# Fitting a Minibinder to a Helical WXG100 Surface

A protein surface that mixes oily side chains with charged ones sets a binder two tasks at once: covering the nonpolar groups, and leaving the charges either paired or exposed to water. The target here, a WXG100 family type VII secretion target from Actinomycetes, presents such a surface along its helices. The binder is a 79-residue miniprotein with three helices.

Target sequence: MDPDELDRAAKVMRKMAVLDFHIGDDLKRGLTERAGADRIFGNSPAANNISAKWDQIITTLSRDVEDLGAKTQNMAENLERAADMYRSKEGQSADRFWRTI

Starting design: MKKKKLKEFISIIKEYNKRRKILFDDTPSDDLIKIVDEFFEDIDENISTKAVEKFIDVGGEFLARALKITDLLYKIYVK

Predicted structure:
């Protein structure tokens, strides 16, 4: 594998991880504001149940996207590490490491 | 509320979950699909659809971006 191609892919992945973190934050902020949703759902027991599920959806989505960002960043770091290994070694260790990602 | 937008939103979540399974061997969105289905089953005609439509528009846009990132990761990782 060309080390420069690995670094270019890692650079793209790091940008995507930043976007993932921004998406998670925007989801939480935008859905937490709810465009007045607290008053839209009302105060009944049924409304409270719906509001609780709404909050659960927001929290779960935000968490999932933030986790994707963290995992994307880890993949980028692994590609950068593999690129460094290829540059410093002719070793099959770098090739084996790449195949396990 | 339009069922088409709801179906698109659920479809994006399902596709996202499938790609998470391939990339990371996890399925965090299985629970989310169930919760979303329950949420939409619990909504009746007396609850404003405006907040629900905003959720679908905002959530769908940002989740589609996350799906696109998983697609690019898949192309790099799986070839």
């Amino acid at each position: 594998m060309d080390p420069d191609e690995l670094d270019r892919a890692a650079k793209v992945m790091r940008k995507m991880a930043v976007l993932d973190f921004h998406i998670g934050d925007d989801l939480k902020r935008g859905l937490t504001e709810r465009a007045g949703a607290d008053r839209i759902f009302g105060n009944s027991p049924a409304a409270n149940n719906i509001s609780a599920k709404w909050d659960q959806i927001i929290t779960t989505l935000s968490r999932d996207v933030e986790d994707l960002g963290a995992k994307t960043q880890n993949m980028a770091e692994n590609l950068e590490r593999a690129a460094d290994m290829y540059r410093s070694k002719e070793g099959q260790s770098a090739d084996r490491f790449w195949r396990t990602i | 509320m339009k069922k088409k937008k709801l179906k698109e939103f659920i479809s994006i979540i399902k596709e996202y979950n499938k790609r998470r399974k391939i990339l990371f061997d996890d399925t965090p969105s299985d629970d989310l699909i169930k919760i979303v289905d329950e949420f939409f089953e619990d909504i009746d005609e007396n609850i404003s659809t405006k907040a629900v439509e905003k959720f679908i528009d905002v959530g769908g846009e940002f989740l589609a971006r996350a799906l696109k990132i998983t697609d690019l990761l898949y192309k790099i990782y799986v070839k």

Nothing here is measured in a laboratory: the structures are predicted, and each effect is judged by how the model scores the interface. Each variant is built on, and compared with, the best design so far, called the working design. Residues belong to the binder unless identified as the target's.

## The tryptophan patch and its surroundings

Variant 1 carries Phe55Ser in helix 3, where the phenyl ring lies against target Leu31 and Trp54. The mutation is predicted to strengthen binding and enters the working design. Serine keeps the tryptophan contact but loses the leucine, while Arg20, Asp42 and Ile47 gain contacts with target Leu68, Lys53 and Ala46, respectively. Removing a bulky ring may let the surrounding surfaces settle together.

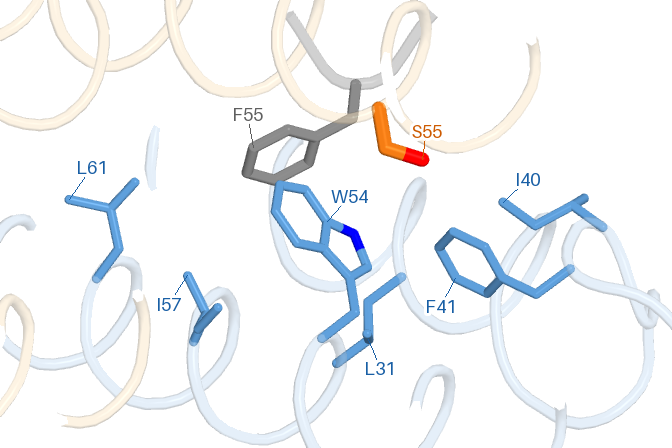
Phe55Ser near target Leu31, Trp54 and Ile57, with the old side chain gray, the new one orange and target residues blue. Here and below, any dashes link polar atoms that lie close in one sampled model; only those that persist from model to model count as bonds in the text.

Variant 2 combines Arg20Ile, Pro28Val, Phe39Tyr and Ile69Met. Arg20, in helix 1, hydrogen-bonds to the backbone of target Asp64 and pairs with target Asp67, and the loop residue Pro28 grazes that same Asp64. Phe39, in helix 2, nestles among target Phe41, Ile50, Lys53, Trp54 and Ile57, while Ile69, in helix 3, meets target Met16, Leu19 and Asp20. The variant ranks far lower, and the model cannot place it reliably. Isoleucine cannot supply arginine's polar bonds, and tyrosine brings a hydroxyl to a mostly oily pocket, but no single mutation can be blamed.

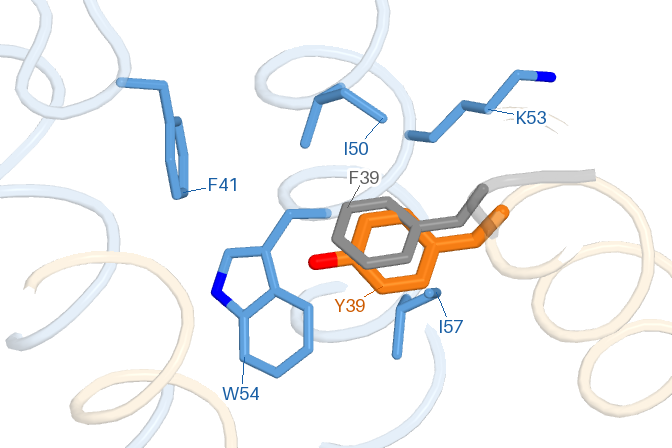
Phe39Tyr with target Phe41, Ile50, Lys53, Trp54 and Ile57.

Variant 3, Asn17Gln, lengthens a helix 1 side chain that has no consistent contact with the target. It comes out ahead in the prediction and is kept. Glutamine makes no consistent contact here either, but Tyr16 gains a hydrogen bond and Arg20 a salt bridge, both to target Asp64. Glutamine suits helices better than asparagine does, so it may act by steadying these neighbours.

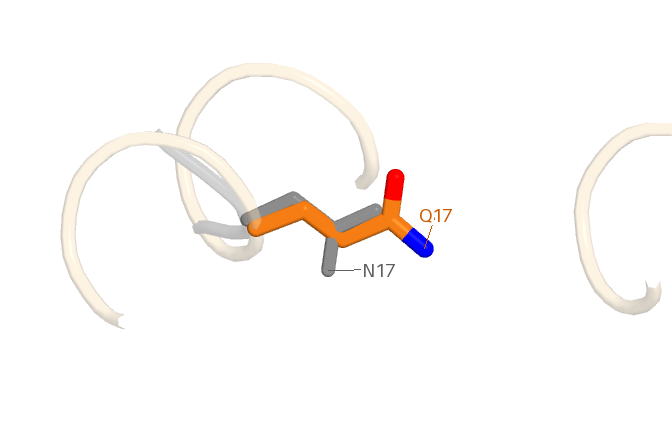
Asn17Gln, with no target residue near enough to be drawn.

Variant 4 introduces Ile43Asn in the loop after helix 2, where isoleucine only brushes target Ile50. It is inferior by the score and is dropped. Asparagine makes the same faint contact, and the distant Tyr16 loses its new hydrogen bond. A polar amide may suit this nonpolar edge poorly, although the local contacts explain little.

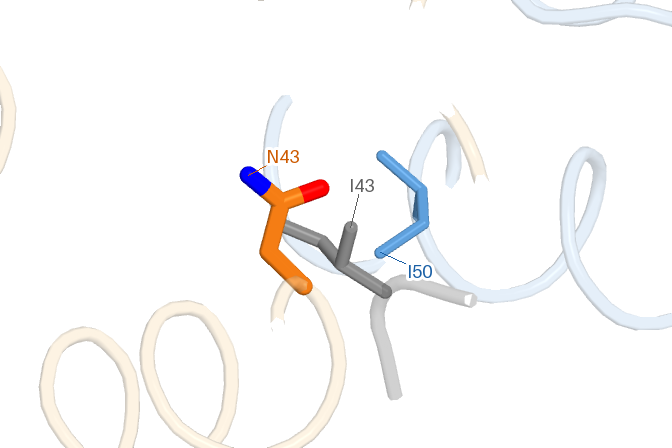
Ile43Asn beside target Ile50.

## Polar contacts and the packing around them

Variant 5 pairs Ser29Asn with Phe62Asp. The loop serine has no regular partner, whereas Phe62, in helix 3, covers target Ile23, Asp26 and Leu27. The variant outperforms the working design in silico and replaces it. Asn29 lightly touches target Thr60, and Asp62 forms a salt bridge with target Arg34, despite lying near the like charge of target Asp26. Tyr16 now bonds to the backbone of target Asp64. The new ion pair may help, but its effect cannot be separated from that of Asn29.

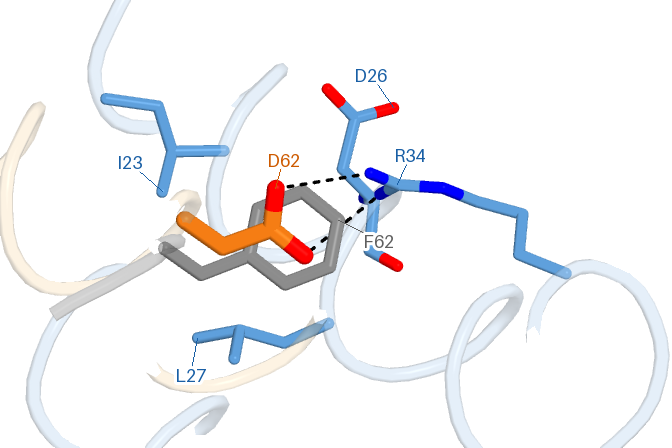
Phe62Asp with target Ile23, Asp26, Leu27 and Arg34.

Variant 6 joins Phe24Ser to Phe39Tyr. Phe24, in helix 1, rests on target Leu68, Lys71 and Met75, and Phe39 occupies its pocket by target Trp54. The pair is predicted to weaken binding greatly, leaving no trustworthy arrangement of the complex. Serine is too small and polar to cover what Phe24 covers. Phe39Tyr has now appeared in two large setbacks, which makes it suspect, though it has not been tested alone.

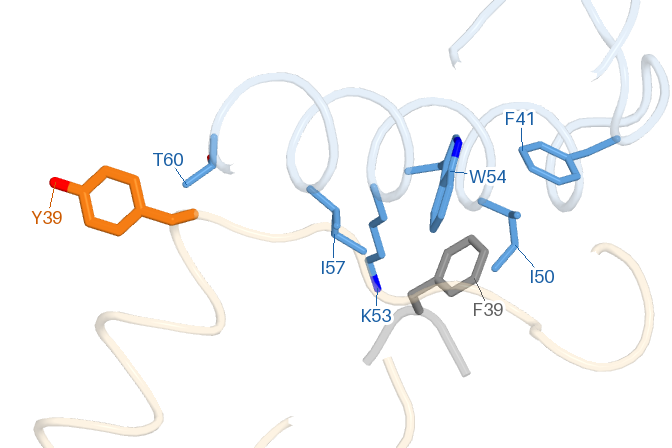
Phe39Tyr, laid onto the earlier design's pose, with target Phe41, Ile50, Lys53, Trp54, Ile57 and Thr60.

In variant 7, the mutations are Tyr16Phe and Arg65Leu. Tyr16 hydrogen-bonds to the backbone of target Asp64, while Arg65, in helix 3, lies along target Ile23 and pairs with target Asp26. This variant comes out far behind in the prediction, with its position on the target uncertain. Both replacements retain nonpolar bulk but remove a polar group, suggesting that at least one of those groups matters.

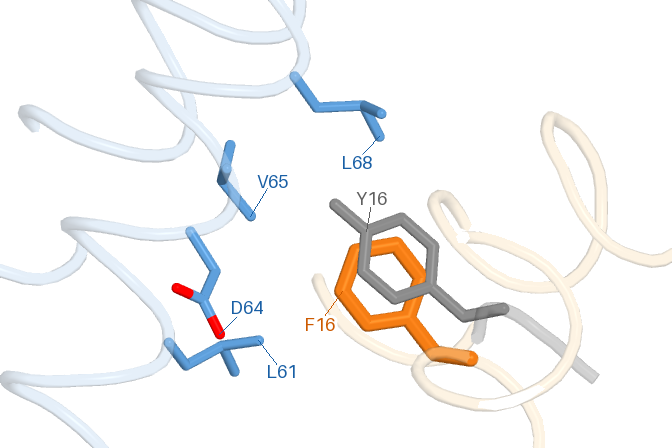
Tyr16Phe with target Leu61, Asp64, Val65 and Leu68.

Variant 8 carries Leu23Phe and Ile47Leu. Leu23, in helix 1, just reaches target Met75, and Ile47, in the loop before helix 3, touches target Ala47. The result is far inferior by the score. Phe23 reaches target Met13 and Met75, and helix 1 gains other contacts, but Leu47 has no steady partner. Asp42, Ile56 and Thr70 also lose contacts with target Asn49, Trp54 and Leu68, respectively. The binder may have shifted, improving the fit of helix 1 at the expense of the rest.

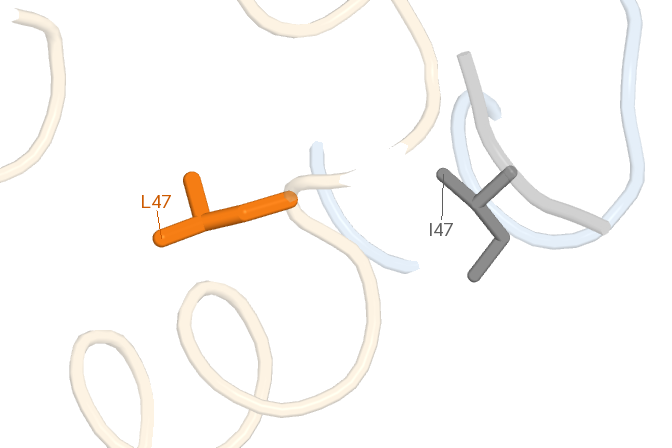
Ile47Leu, with the old binder laid onto the new pose and no target residue close enough to show.

Variant 9 combines Arg20Gln with Leu73Glu. Arg20 still engages target Asp64 and Asp67, and Leu73, in helix 3, sits against target Met13, Met16 and Thr72. The variant underperforms by a wide margin in silico and yields no dependable complex. Glutamine cannot form a salt bridge, and glutamate would bring a charge among methionines; either could account for the loss.

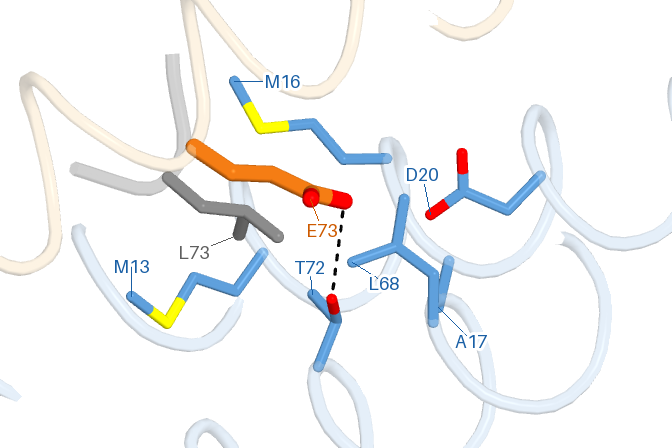
Leu73Glu with target Met13, Met16, Asp20, Leu68 and Thr72.

## Helix 2 and the facing side of helix 3

Variant 10 brings together Ile35Leu, Ala51Glu, Gly59Ala and Tyr77Val. Ile35, in helix 2, contacts target Gln56 and Ile57. Along helix 3, Ala51 meets target Phe41, Gly59 skims target Leu27, and Tyr77 lies on target Met13, Met75 and Leu79. The combination ranks higher, and all four mutations are carried forward.

Leu35 adds target Lys53 to its contacts, Glu51 lies against target Ile40, Ala59 reaches target Trp54, and Val77 retains only target Met75. Phe9 and Val52 gain packing, while Asp26 loses its salt bridge to target Lys71 and Asp42 its hydrogen bond to target Asn49. Alanine may both stiffen the helix and fill a small gap, but the credit belongs to the set.

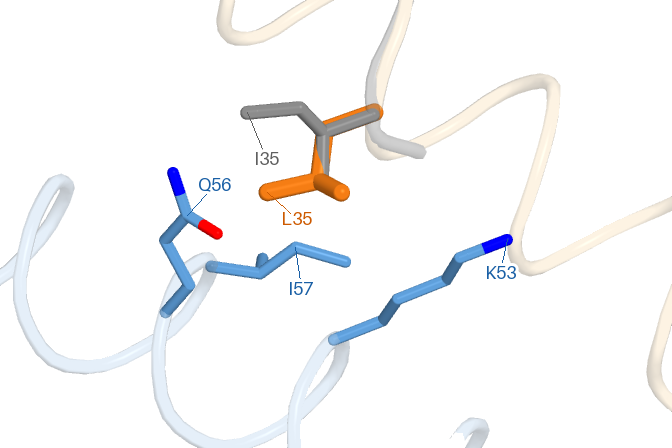
Ile35Leu with target Lys53, Gln56 and Ile57.

Variant 11, Ile47Thr, alters the loop residue that now touches target Phe41 and Ile50. It is predicted to weaken binding and is set aside. Threonine keeps the isoleucine contact but loses the phenylalanine, and restoring the bridge from Asp26 to target Lys71 does not compensate. Since leucine also lost contact here in variant 8, isoleucine's shape probably matters along with its hydrophobicity.

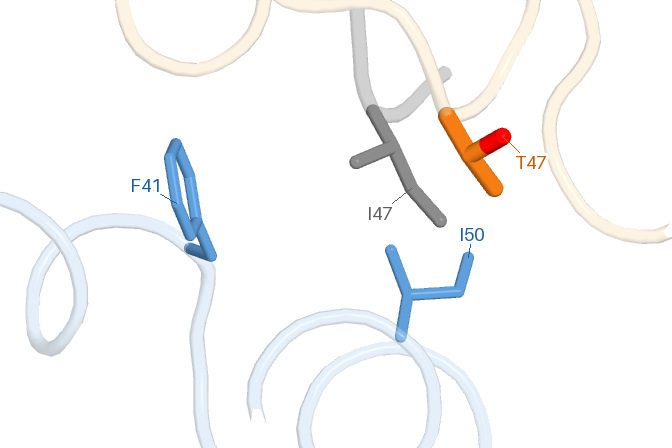
Ile47Thr with target Phe41 and Ile50.

Variant 12 contains Phe9Ile, Leu32Ile, Glu38Pro and Arg65His. Phe9, in helix 1, contacts target Trp54, Ile57 and Leu61. In helix 2, Leu32 covers target Ile57, Thr60 and Leu61, and Glu38 pairs with target Lys53; Arg65 still pairs with target Asp26. The variant ranks far lower, and no binding mode is predicted with confidence. Proline tends to disrupt helices, two salt bridges are put at risk, and two nonpolar side chains change shape, so the cause remains unresolved.

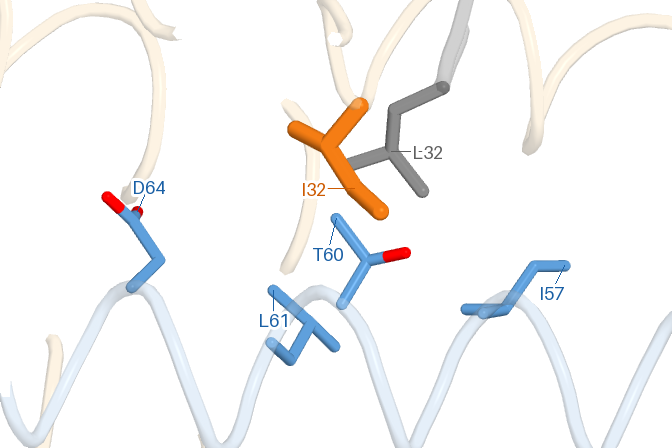
Leu32Ile with target Ile57, Thr60, Leu61 and Asp64.

## Helix 3 and the methionine-rich surface

Variant 13 makes two helix 3 mutations, Asp62Tyr and Ile76Tyr. Asp62 now touches target Leu27 and lies near target Asp26, while Ile76 contacts target Val12 and Met13. The variant comes out behind in the prediction. Tyr62 removes the charge repulsion and Tyr76 spreads to target Ala9 and Met16, yet both Phe9 and Leu32 lose contact with target Leu61. The larger rings may gain local contact by displacing the central packing.

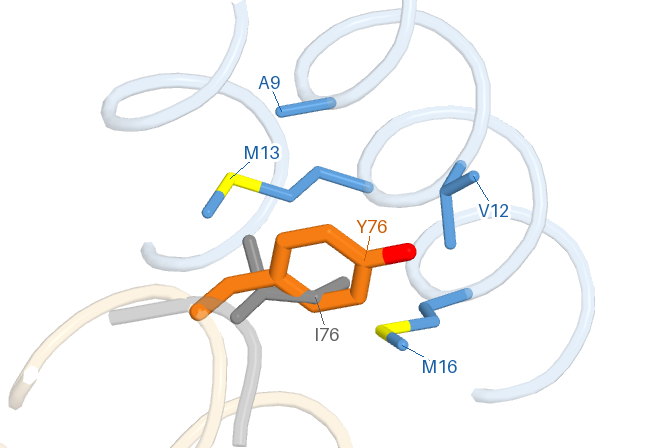
Ile76Tyr with target Ala9, Val12, Met13 and Met16.

Variant 14 is Leu72Glu, at a helix 3 position that only grazes target Met16. It is essentially level by the score, and the working design is retained. Glutamate makes the same marginal contact, and gains elsewhere, at Asp26 and Ile76, bring no net advantage. This position probably leaves a charge enough access to water.

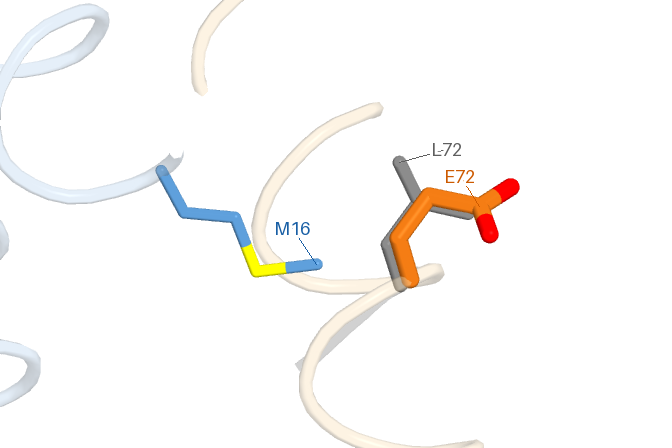
Leu72Glu beside target Met16.

Variant 15 combines Asp42Ser, Ile56Val, Ala59Leu and Ala66Met. Asp42, in helix 2, touches target Ile50 and pairs with target Lys53. In helix 3, Ile56 and Ala59 both meet target Trp54, and Ala66 lies against target Ile23 and Val65. The variant underperforms heavily in silico.

Ser42 forfeits the salt bridge, while Val56 still touches the tryptophan. Leu59 extends to target Leu27 and Ile58, and Met66 trades target Ile23 for target Leu61. Although new hydrogen bonds form to target Asp64, Phe9 and Ile13 lose target Leu61, and Leu32 loses target Ile57. Crowding by the longer side chains is a plausible cause, as is the missing ion pair.

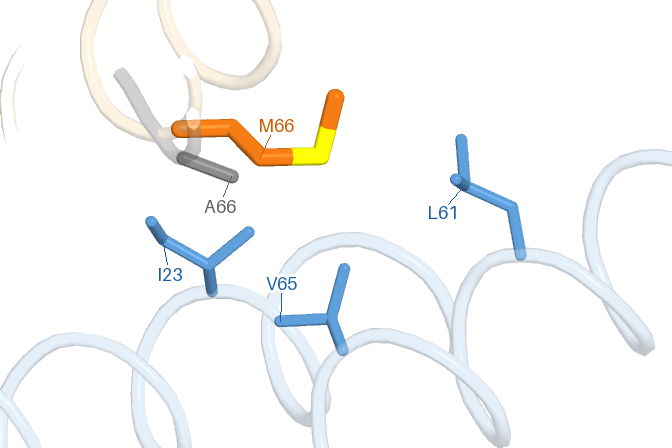
Ala66Met with target Ile23, Leu61 and Val65.

Variant 16 carries Ser48Met and Ile69Leu. Ser48, in the loop before helix 3, has no regular target contact, and Ile69 meets target Met16, Leu19 and Asp20. The variant is superior by the score and becomes the working design. Met48 finds no regular partner, Leu69 keeps the same three, and Leu32 and Ile47 each lose a contact. The contacts do not explain the gain, though leucine's greater preference for helices may contribute.

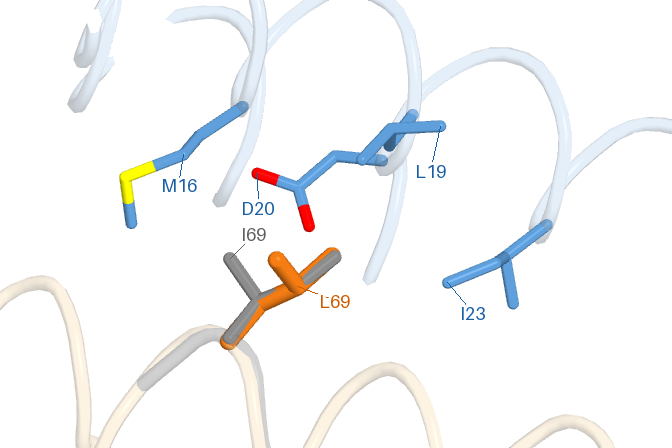
Ile69Leu with target Met16, Leu19, Asp20 and Ile23.

## The interface as a whole

Variant 16 is the best design overall. It ranks far higher than the starting design, and its interface is predicted with confidence. In this model, Gln17 hydrogen-bonds to target Asp64 and Ser55 to target Arg34.

Final design: MKKKKLKEFISIIKEYQKRRKILFDDTPNDDLIKLVDEFFEDIDENIMTKEVEKSIDVAGEDLARALKLTDLLYKIVVK

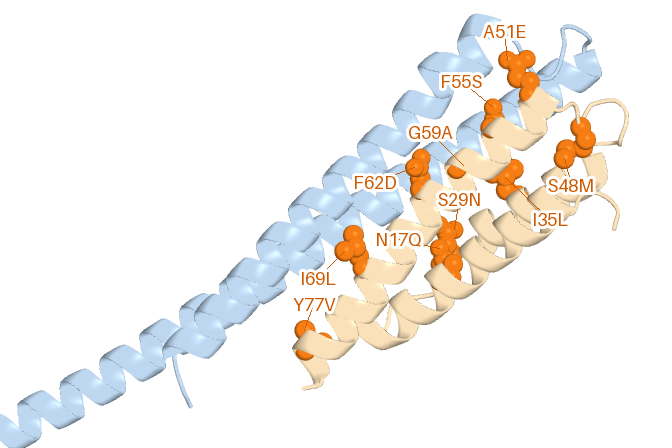
The final complex, with the target pale blue, the binder pale orange and the side chains that differ from the start shown as orange spheres.

The predictions favor close nonpolar packing on two regions of the target. Phe9, Leu32, Leu35, Phe39 and Ile47 cover the stretch that includes target Phe41, Ile50, Trp54, Ile57 and Leu61. Phe24, Leu69, Leu73 and Ile76 cover the region of target Met13, Met16, Leu68 and Met75. Small side chains at 55, 59 and 66 appear to leave room for this fit.

The favored designs also keep specific polar partners: Tyr16, Gln17 and Arg20 for target Asp64, Arg20 again for target Asp67, Arg65 for target Asp26, and Glu38 and Asp42 for target Lys53. Most were changed only alongside other mutations, so their individual worth is uncertain.

Charge is tolerated at 51, 62 and 72. The predictions argue against polar replacements at 43 and 47 and, less directly, at 24, 39 and 73. They also disfavor proline within helix 2, stripping away the polar partners, and added bulk that wins local contacts while loosening the packing around target Ile57 and Leu61.